# Minibinder mutations against a Gadus C-type lectin domain-containing protein

The target is a C-type lectin domain-containing protein from Gadus, possibly a single domain of it.

Target sequence: MLHNKSLYRVSTTKKGWRASREDCQKRKADLVVINSREELAFVSRLMDTSWIGLSDREKEGTHKWVDGTPMTSSWRHVKPRDDGGARDCVVAGEDGWSEEPCNRLHHWICEKVLDLDHLEAERNKEGPRPGSSGG

Starting binder: QPLNLPAVFPKIGDSYYVPASLLKDEELYNEDDEELIREFLAAASKVANYLENNDGSIDSEEFRRLANNFLRLEKEIEERRRKKRAKKKKQ

Predicted starting complex, target first:
Amino acid sequence: MLHNKSLYRVSTTKKGWRASREDCQKRKADLVVINSREELAFVSRLMDTSWIGLSDREKEGTHKWVDGTPMTSSWRHVKPRDDGGARDCVVAGEDGWSEEPCNRLHHWICEKVLDLDHLEAERNKEGPRPGSSGG
Amino acid sequence: QPLNLPAVFPKIGDSYYVPASLLKDEELYNEDDEELIREFLAAASKVANYLENNDGSIDSEEFRRLANNFLRLEKEIEERRRKKRAKKKKQ
Repeated sequence: MLHNKSLYRVSTTKKGWRASREDCQKRKADLVVINSREELAFVSRLMDTSWIGLSDREKEGTHKWVDGTPMTSSWRHVKPRDDGGARDCVVAGEDGWSEEPCNRLHHWICEKVLDLDHLEAERNKEGPRPGSSGG
Repeated sequence: QPLNLPAVFPKIGDSYYVPASLLKDEELYNEDDEELIREFLAAASKVANYLENNDGSIDSEEFRRLANNFLRLEKEIEERRRKKRAKKKKQ
């Protein structure tokens, strides 16, 4: 089983959520999708408050990652900003995740998933290792 | 609290680039690892610089060469981390 490799790009400037996402997408990346507690801890230490790839822009009250991955709540919590029905985007910071109006200016973090599965296979060309299919 | 981004990770334009493989080990680096870590960060810098100059495209032989070197060094770092974890468990 091969895991995707990622390179994170951390901005030193600030933009709104949509403009931040467009900047990532111009470079064939997207706003970061956080899939683990380790990634959460890392992102929280990289920069002051930063946009991540989570919003409820499509359906109010339902947060969805930019890659379509479902949000689970088992190890993370999004602090509400308000309940006025505004479509909100999510920032990550030292104190966790919070909803913010999507047009507010923040730093942002892009994740470029390097699709290197073919290169990984070439590096492991000495044949399948026993057990590599199981872990 | 933040990692020392300006001192450790490659900066290109108005951004820092951070490889995912450095997320997992808070016992980061000692004297024995310093040269390997420098080599790895230099390889990451070449990949990041290529991506910036090519709009994030990875469809070239030059990128494949840079990525292979990056992956080789990443594997070396992961192996050293694995060995260190094994030694700590035997304590």

None of these binders was made or assayed, so every structure and binding effect is a prediction.

## Alanine 20 to glycine, leucine 51 to arginine, leucine 71 to glutamate

Together, these binder mutations leave predicted affinity about unchanged. Gly20 keeps the backbone hydrogen bond to target Ser6 but loses alanine's packing, and Arg51 gives up only marginal contacts. In the second helix, Glu71 grazes target Leu116, where leucine rested against target Lys5, Leu116 and Glu120. The pose shifts, and new contacts from binder Pro2 may compensate. The starting design remains the parent.

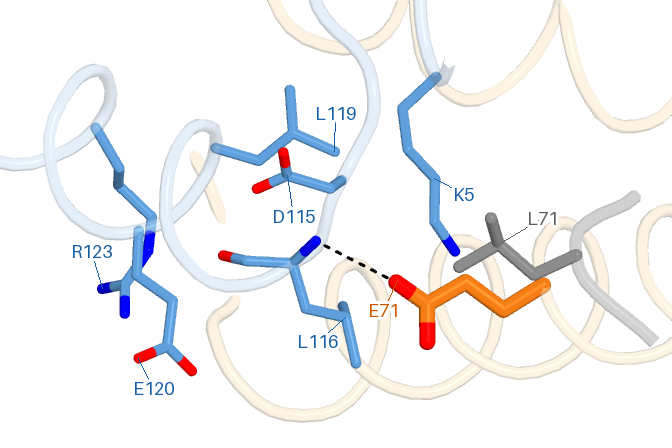
Leucine 71 to glutamate near target Lys5, Leu116 and Glu120, with the old side chain gray, the new one orange and target residues blue. Here and below, any dashes link polar atoms that lie close in one sampled model; the text counts only contacts that most of the models share.

## Leucine 5 to tyrosine

Tyrosine at this loop position is predicted to improve binding. Leucine lay against target Leu46, whereas tyrosine finds no lasting partner. The benefit may come from the shifted pose, in which binder Leu23 reaches target Leu46 and binder Val47 meets target Leu7 and Leu114. This design becomes the parent.

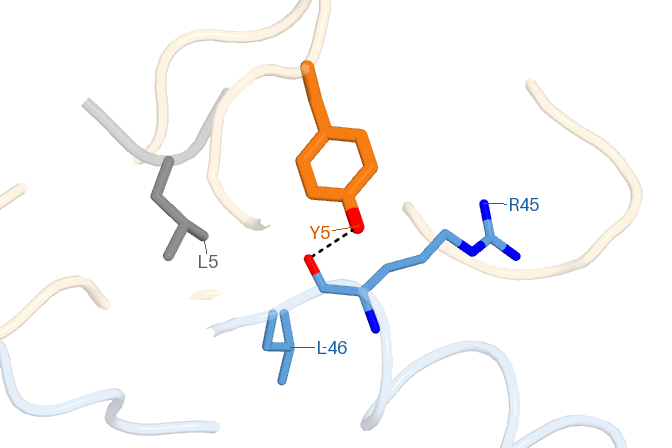
Leucine 5 to tyrosine near target Arg45 and Leu46, with the old binder overlaid on the new pose.

## Isoleucine 58 to glutamate

Predicted affinity decreases with glutamate in this loop. Isoleucine contacted target Leu119 and Arg123; glutamate instead forms a salt bridge with target Lys112. The ion pair apparently cannot repay the lost nonpolar packing.

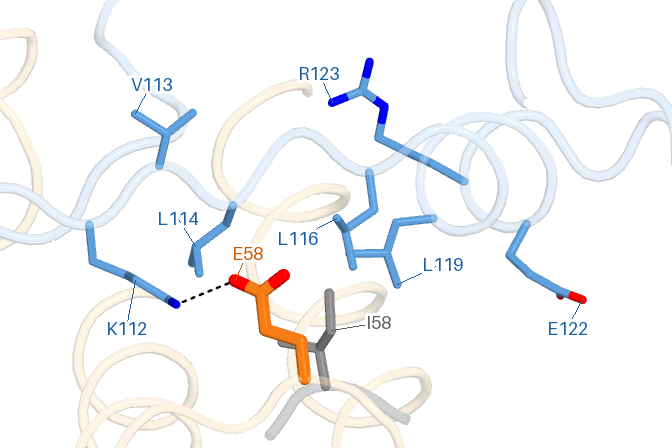
Isoleucine 58 to glutamate among target Lys112, Leu119 and Arg123.

## Serine 15 to tyrosine

Tyrosine in the binder's strand brings a large predicted loss. Serine hydrogen-bonds to target Arg9, but the mutant cannot be placed reliably on the target. A ring may be too bulky where the two strands pair.

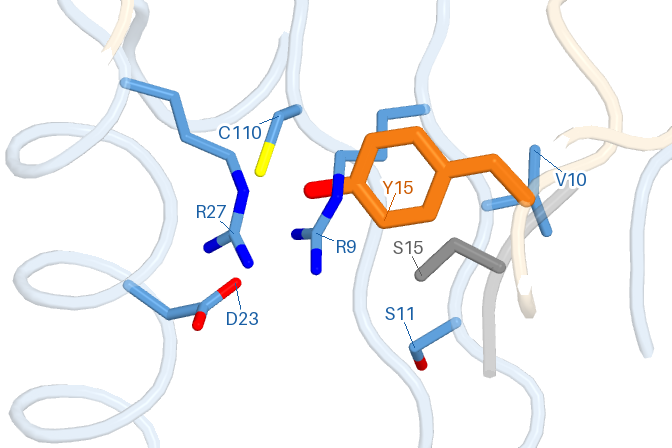
Serine 15 to tyrosine near target Arg9, Ser11 and Arg27, with the variant overlaid on the earlier pose.

## Phenylalanine 70 to glutamate

Glutamate here in the second helix is predicted to weaken binding sharply. Phenylalanine sits against target Lys5 and Leu114, and no dependable pose emerges without it. A charge probably suits this partly nonpolar spot poorly.

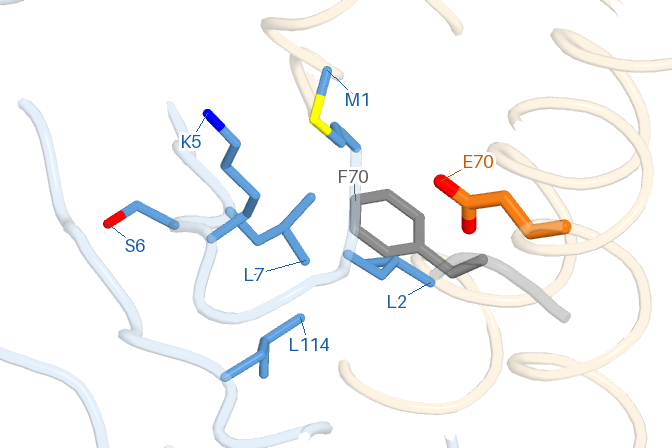
Phenylalanine 70 to glutamate near target Lys5, Leu7 and Leu114.

## Glutamate 26 to arginine

This charge reversal in a loop outperforms the parent in silico. Neither side chain holds a persistent target contact. Binder Tyr5 gains target Phe42 and binder Ala20 gains target Asn4, but other contacts disappear, leaving the cause unclear. Arg26 joins Tyr5 in the new parent.

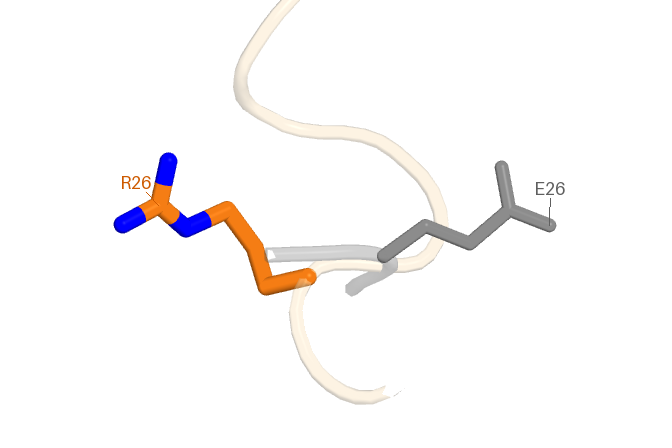
Glutamate 26 to arginine, with no target residue close enough to draw.

## Glutamate 74 to lysine

With lysine in this second-helix position, predicted affinity decreases steeply. Glutamate lightly brushes target Asn4 and Lys5, while lysine engages nothing. In the starting design, Glu74 forms a salt bridge with target Lys5, so its negative charge may matter even at a distance.

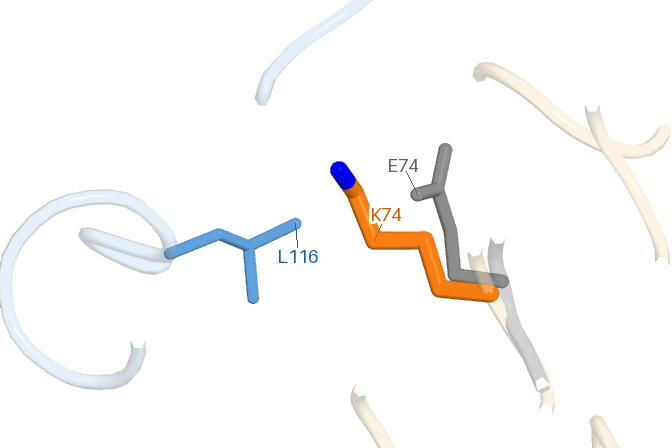
Glutamate 74 to lysine near target Leu116, with the old binder overlaid on the new pose.

## Phenylalanine 9 to lysine, valine 18 to glutamate, leucine 23 to valine

The combination underperforms badly in silico. All three original residues touch target Phe42. Lys9 leaves it, and Glu18 and Val23 both lose their packing with target Tyr8, although Glu18 keeps its backbone bond. The pose shifts, breaking the backbone pairing of binder Asp14 with target Thr12. Thinner nonpolar cover over the aromatic patch is a plausible cause, but no mutation is isolated.

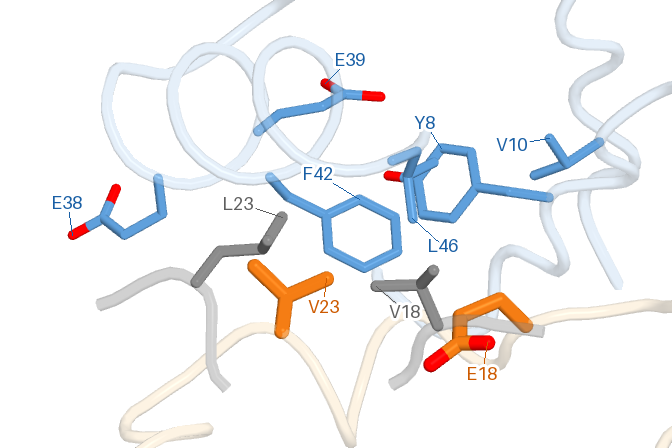
Valine 18 to glutamate and leucine 23 to valine around target Tyr8, Glu39 and Phe42.

## Proline 6 to arginine, alanine 48 to isoleucine, aspartate 55 to asparagine

These mutations are predicted to impair binding severely. Arg6, like proline, only skims target Leu46. Ile48 firms up a faint contact with target Leu7, and Asn55 gains a backbone hydrogen bond to target Lys28. Binder contacts with target Phe42 and Asn4 lapse elsewhere, but the local changes do not explain the result.

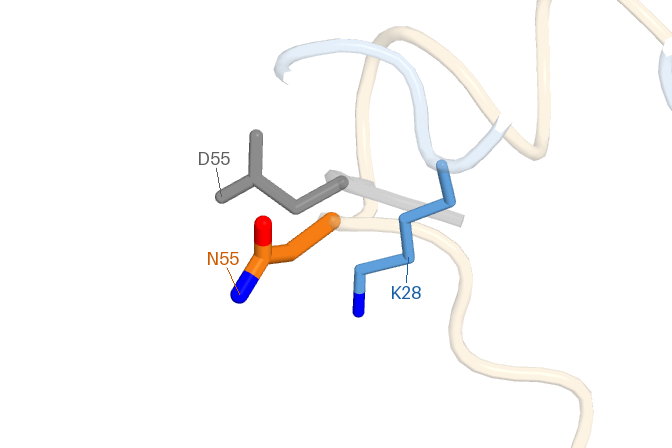
Aspartate 55 to asparagine near target Lys28, with the old binder overlaid on the new pose.

## Tyrosine 5 to asparagine, phenylalanine 9 to valine, glutamate 78 to glutamine

The three changes give a predicted loss. Both loop aromatics rested on target Phe42, and neither replacement does. Gln78 drops a faint contact with target Asn4, and the pose shifts. Removing both rings may contribute, though the effects cannot be separated.

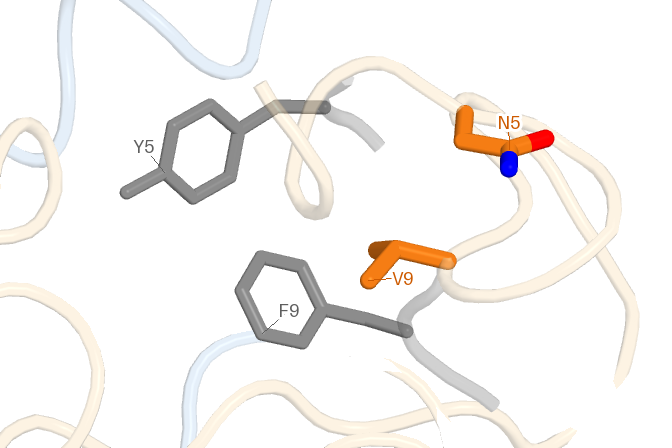
Tyrosine 5 to asparagine and phenylalanine 9 to valine, with the old binder overlaid on the new pose and no target residue close enough to draw.

## Serine 15 to phenylalanine

Phenylalanine in the strand is predicted to weaken binding greatly. It touches target Arg9, Val10, Ser11, Arg27 and Trp108, but sacrifices serine's hydrogen bond to Arg9. The binder shifts, and its Asp59 loses a salt bridge with target Arg123. As with tyrosine, bulk seems to disturb the fit.

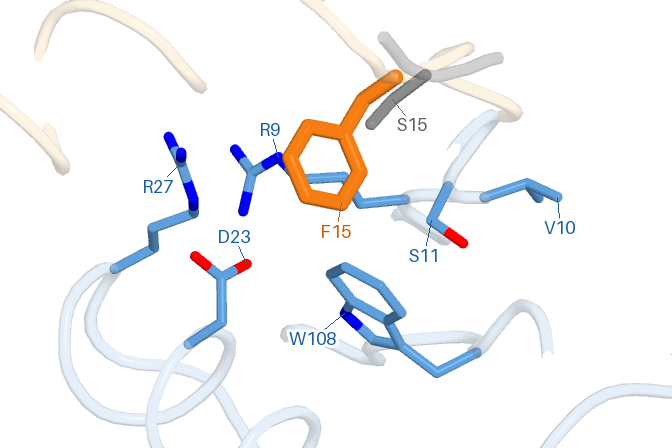
Serine 15 to phenylalanine among target Arg9, Arg27 and Trp108.

## Glutamate 78 to arginine

Arginine at this second-helix position underperforms in silico. Glutamate grazed target Asn4, whereas arginine brings a positive charge close to target Lys5. Repulsion is the likely cost.

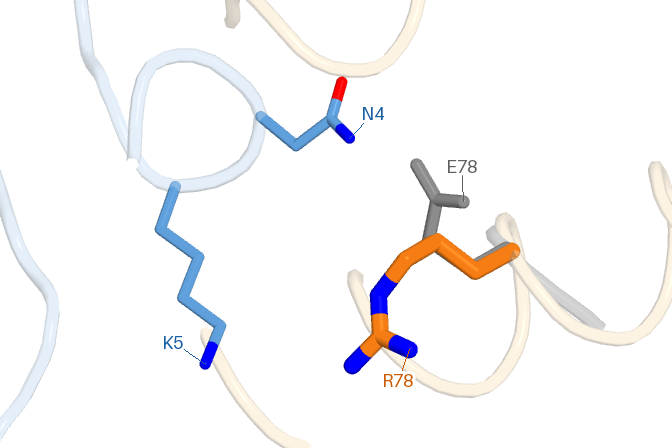
Glutamate 78 to arginine near target Asn4 and Lys5.

## Phenylalanine 70 to leucine

A large predicted loss follows the change to leucine. The ring reached target Leu114, but the smaller side chain makes no stable contact. Taken with the glutamate result, this suggests that the position needs size or aromatic shape as well as hydrophobicity.

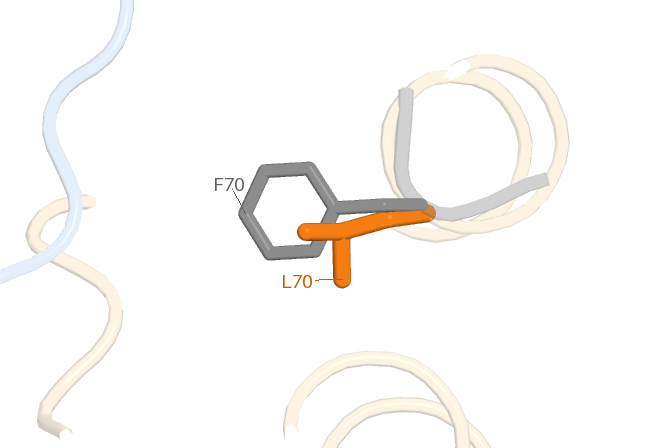
Phenylalanine 70 to leucine, with the old binder overlaid on the new pose and no target residue close enough to draw.

## Phenylalanine 9 to glutamine, tyrosine 17 to alanine, leucine 23 to phenylalanine

Predicted affinity decreases substantially for this set. Gln9 leaves target Phe42, Ala17 loses tyrosine's packing against target Leu7 and Arg9, and Phe23 trades target Tyr8 for Glu38. The pose shifts. Weaker side-chain support along the paired strands may be responsible, though no single mutation can be blamed.

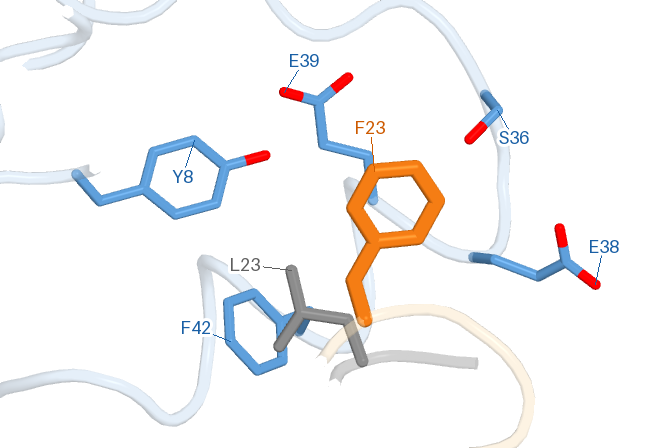
Leucine 23 to phenylalanine near target Tyr8, Glu38, Glu39 and Phe42.

## Glutamate 52 to aspartate

Shortening this first-helix side chain is predicted to impair binding. Glutamate forms a salt bridge with target Arg27. In a shifted pose, aspartate still touches Arg27 but pairs with target Lys112 instead, suggesting that reach matters as well as charge.

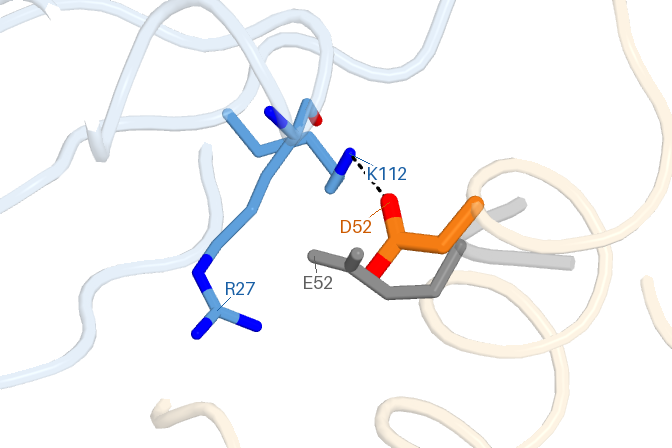
Glutamate 52 to aspartate near target Arg27 and Lys112, with the old binder overlaid on the new pose.

## Glutamate 74 to histidine

Histidine here falls far behind the parent in silico. It skims target Asn4 and Lys5 just as glutamate does, so direct contacts explain little. Both histidine and lysine remove the negative charge near target Lys5, a plausible shared cause.

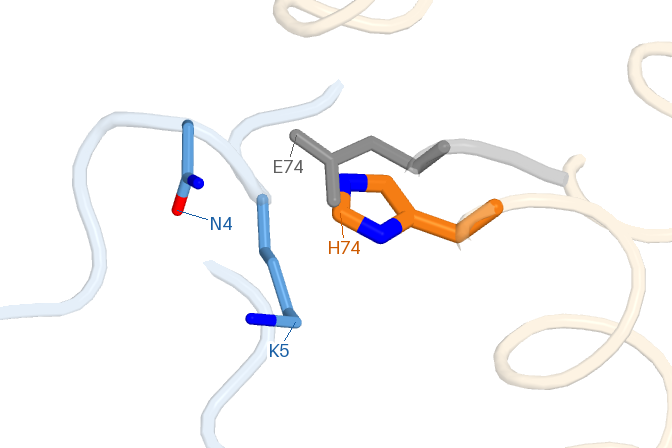
Glutamate 74 to histidine near target Asn4 and Lys5.

## Alanine 20 to threonine

Threonine just beyond the strand produces a large predicted loss. It keeps alanine's contacts with target Ser6 and Tyr8 and adds a hydrogen bond to the Ser6 backbone, but loses target Asn4. Since glycine was tolerated in combination, the branched side chain may simply be too large.

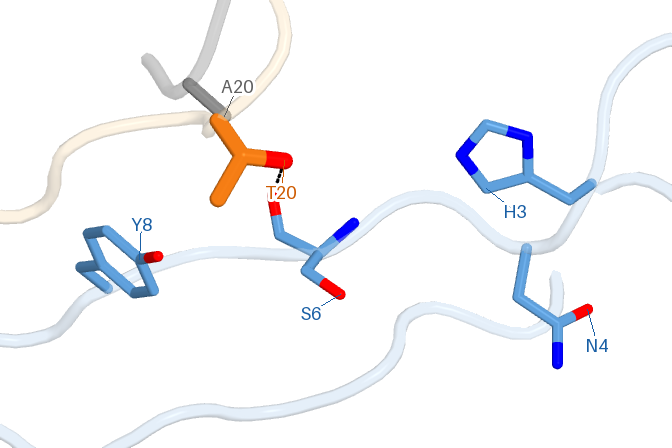
Alanine 20 to threonine near target Asn4, Ser6 and Tyr8.

## Proline 19 to methionine, aspartate 55 to proline, phenylalanine 63 to methionine

This trio is predicted to weaken binding markedly. In the parent, Pro19 lies against target Leu7, Asp55 brushes target Lys26 through Lys28, and Phe63 meets target Leu119. The mutant has no trustworthy pose. Removing one proline and adding another could disturb the backbone, but the cause is unresolved.

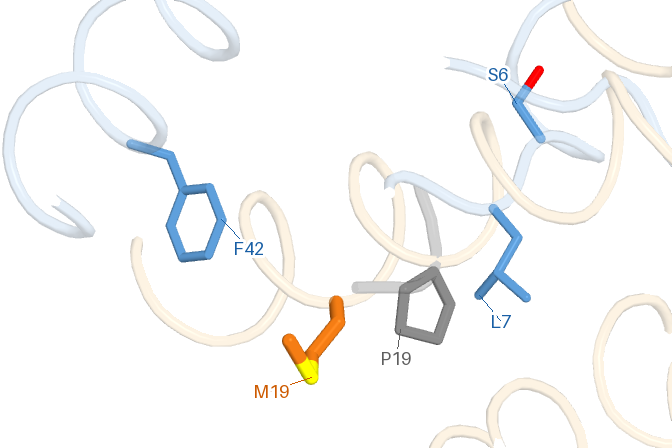
Proline 19 to methionine near target Ser6, Leu7 and Phe42, with the variant overlaid on the earlier pose.

## Proline 6 to leucine, phenylalanine 9 to alanine, lysine 24 to arginine

These loop mutations give a predicted gain. Leu6 settles against target Leu46, which proline only grazed. Ala9 gives up target Phe42, and Arg24 loses lysine's hydrogen bond to target Asn4, so neither contact appears essential. The leucine pairing may help, though its contribution is not isolated. All three mutations are kept.

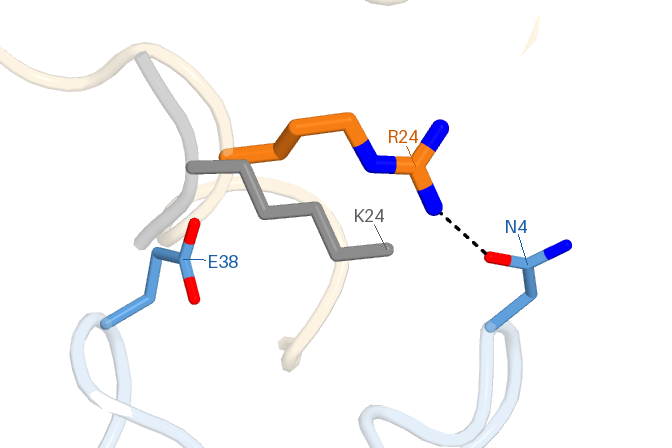
Lysine 24 to arginine near target Asn4 and Glu38.

## The resulting design

The best design carries Tyr5, Leu6, Ala9, Arg24 and Arg26. It far outperforms the start in silico, and its interface is modelled with confidence.

Final binder: QPLNYLAVAPKIGDSYYVPASLLRDRELYNEDDEELIREFLAAASKVANYLENNDGSIDSEEFRRLANNFLRLEKEIEERRRKKRAKKKKQ

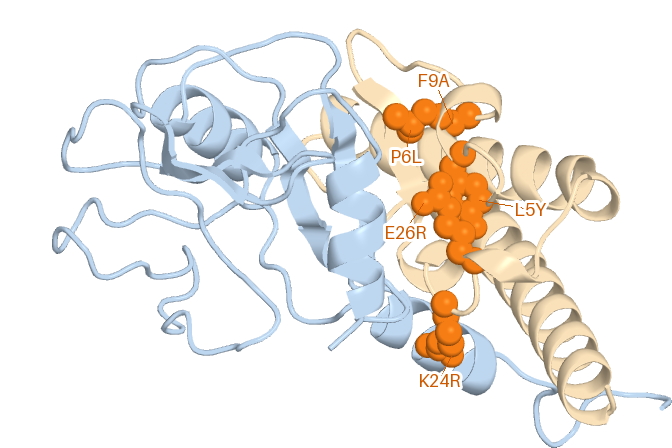
The whole final complex, with the target pale blue, the binder pale orange and side chains that differ from the start as orange spheres.

## What this target wants

The predictions favor backbone pairing between binder residues 14 to 20 and target Ser6, Tyr8, Val10 and Thr12. Along that stretch, they favor small residues at binder positions 15 and 20, with Ser15 and Tyr17 hydrogen-bonding to target Arg9. Nonpolar binder residues cover the adjacent surface: Pro19 at target Leu7, Val18 and Leu23 at target Tyr8 and Phe42, and Leu6 at target Leu46. These preferences are less certain, since they were tested only in combinations.

On the binder's helices, the predictions favor an aromatic at 70, near target Leu114 and Leu116, and glutamates at 52 and 74, facing target Arg27 and Lys5. They disfavor rings at 15, threonine at 20, glutamate at 58, a shorter acid at 52, and positive charge at 74 or 78. Added contacts alone are a poor guide, since several designs gain them while losing predicted affinity.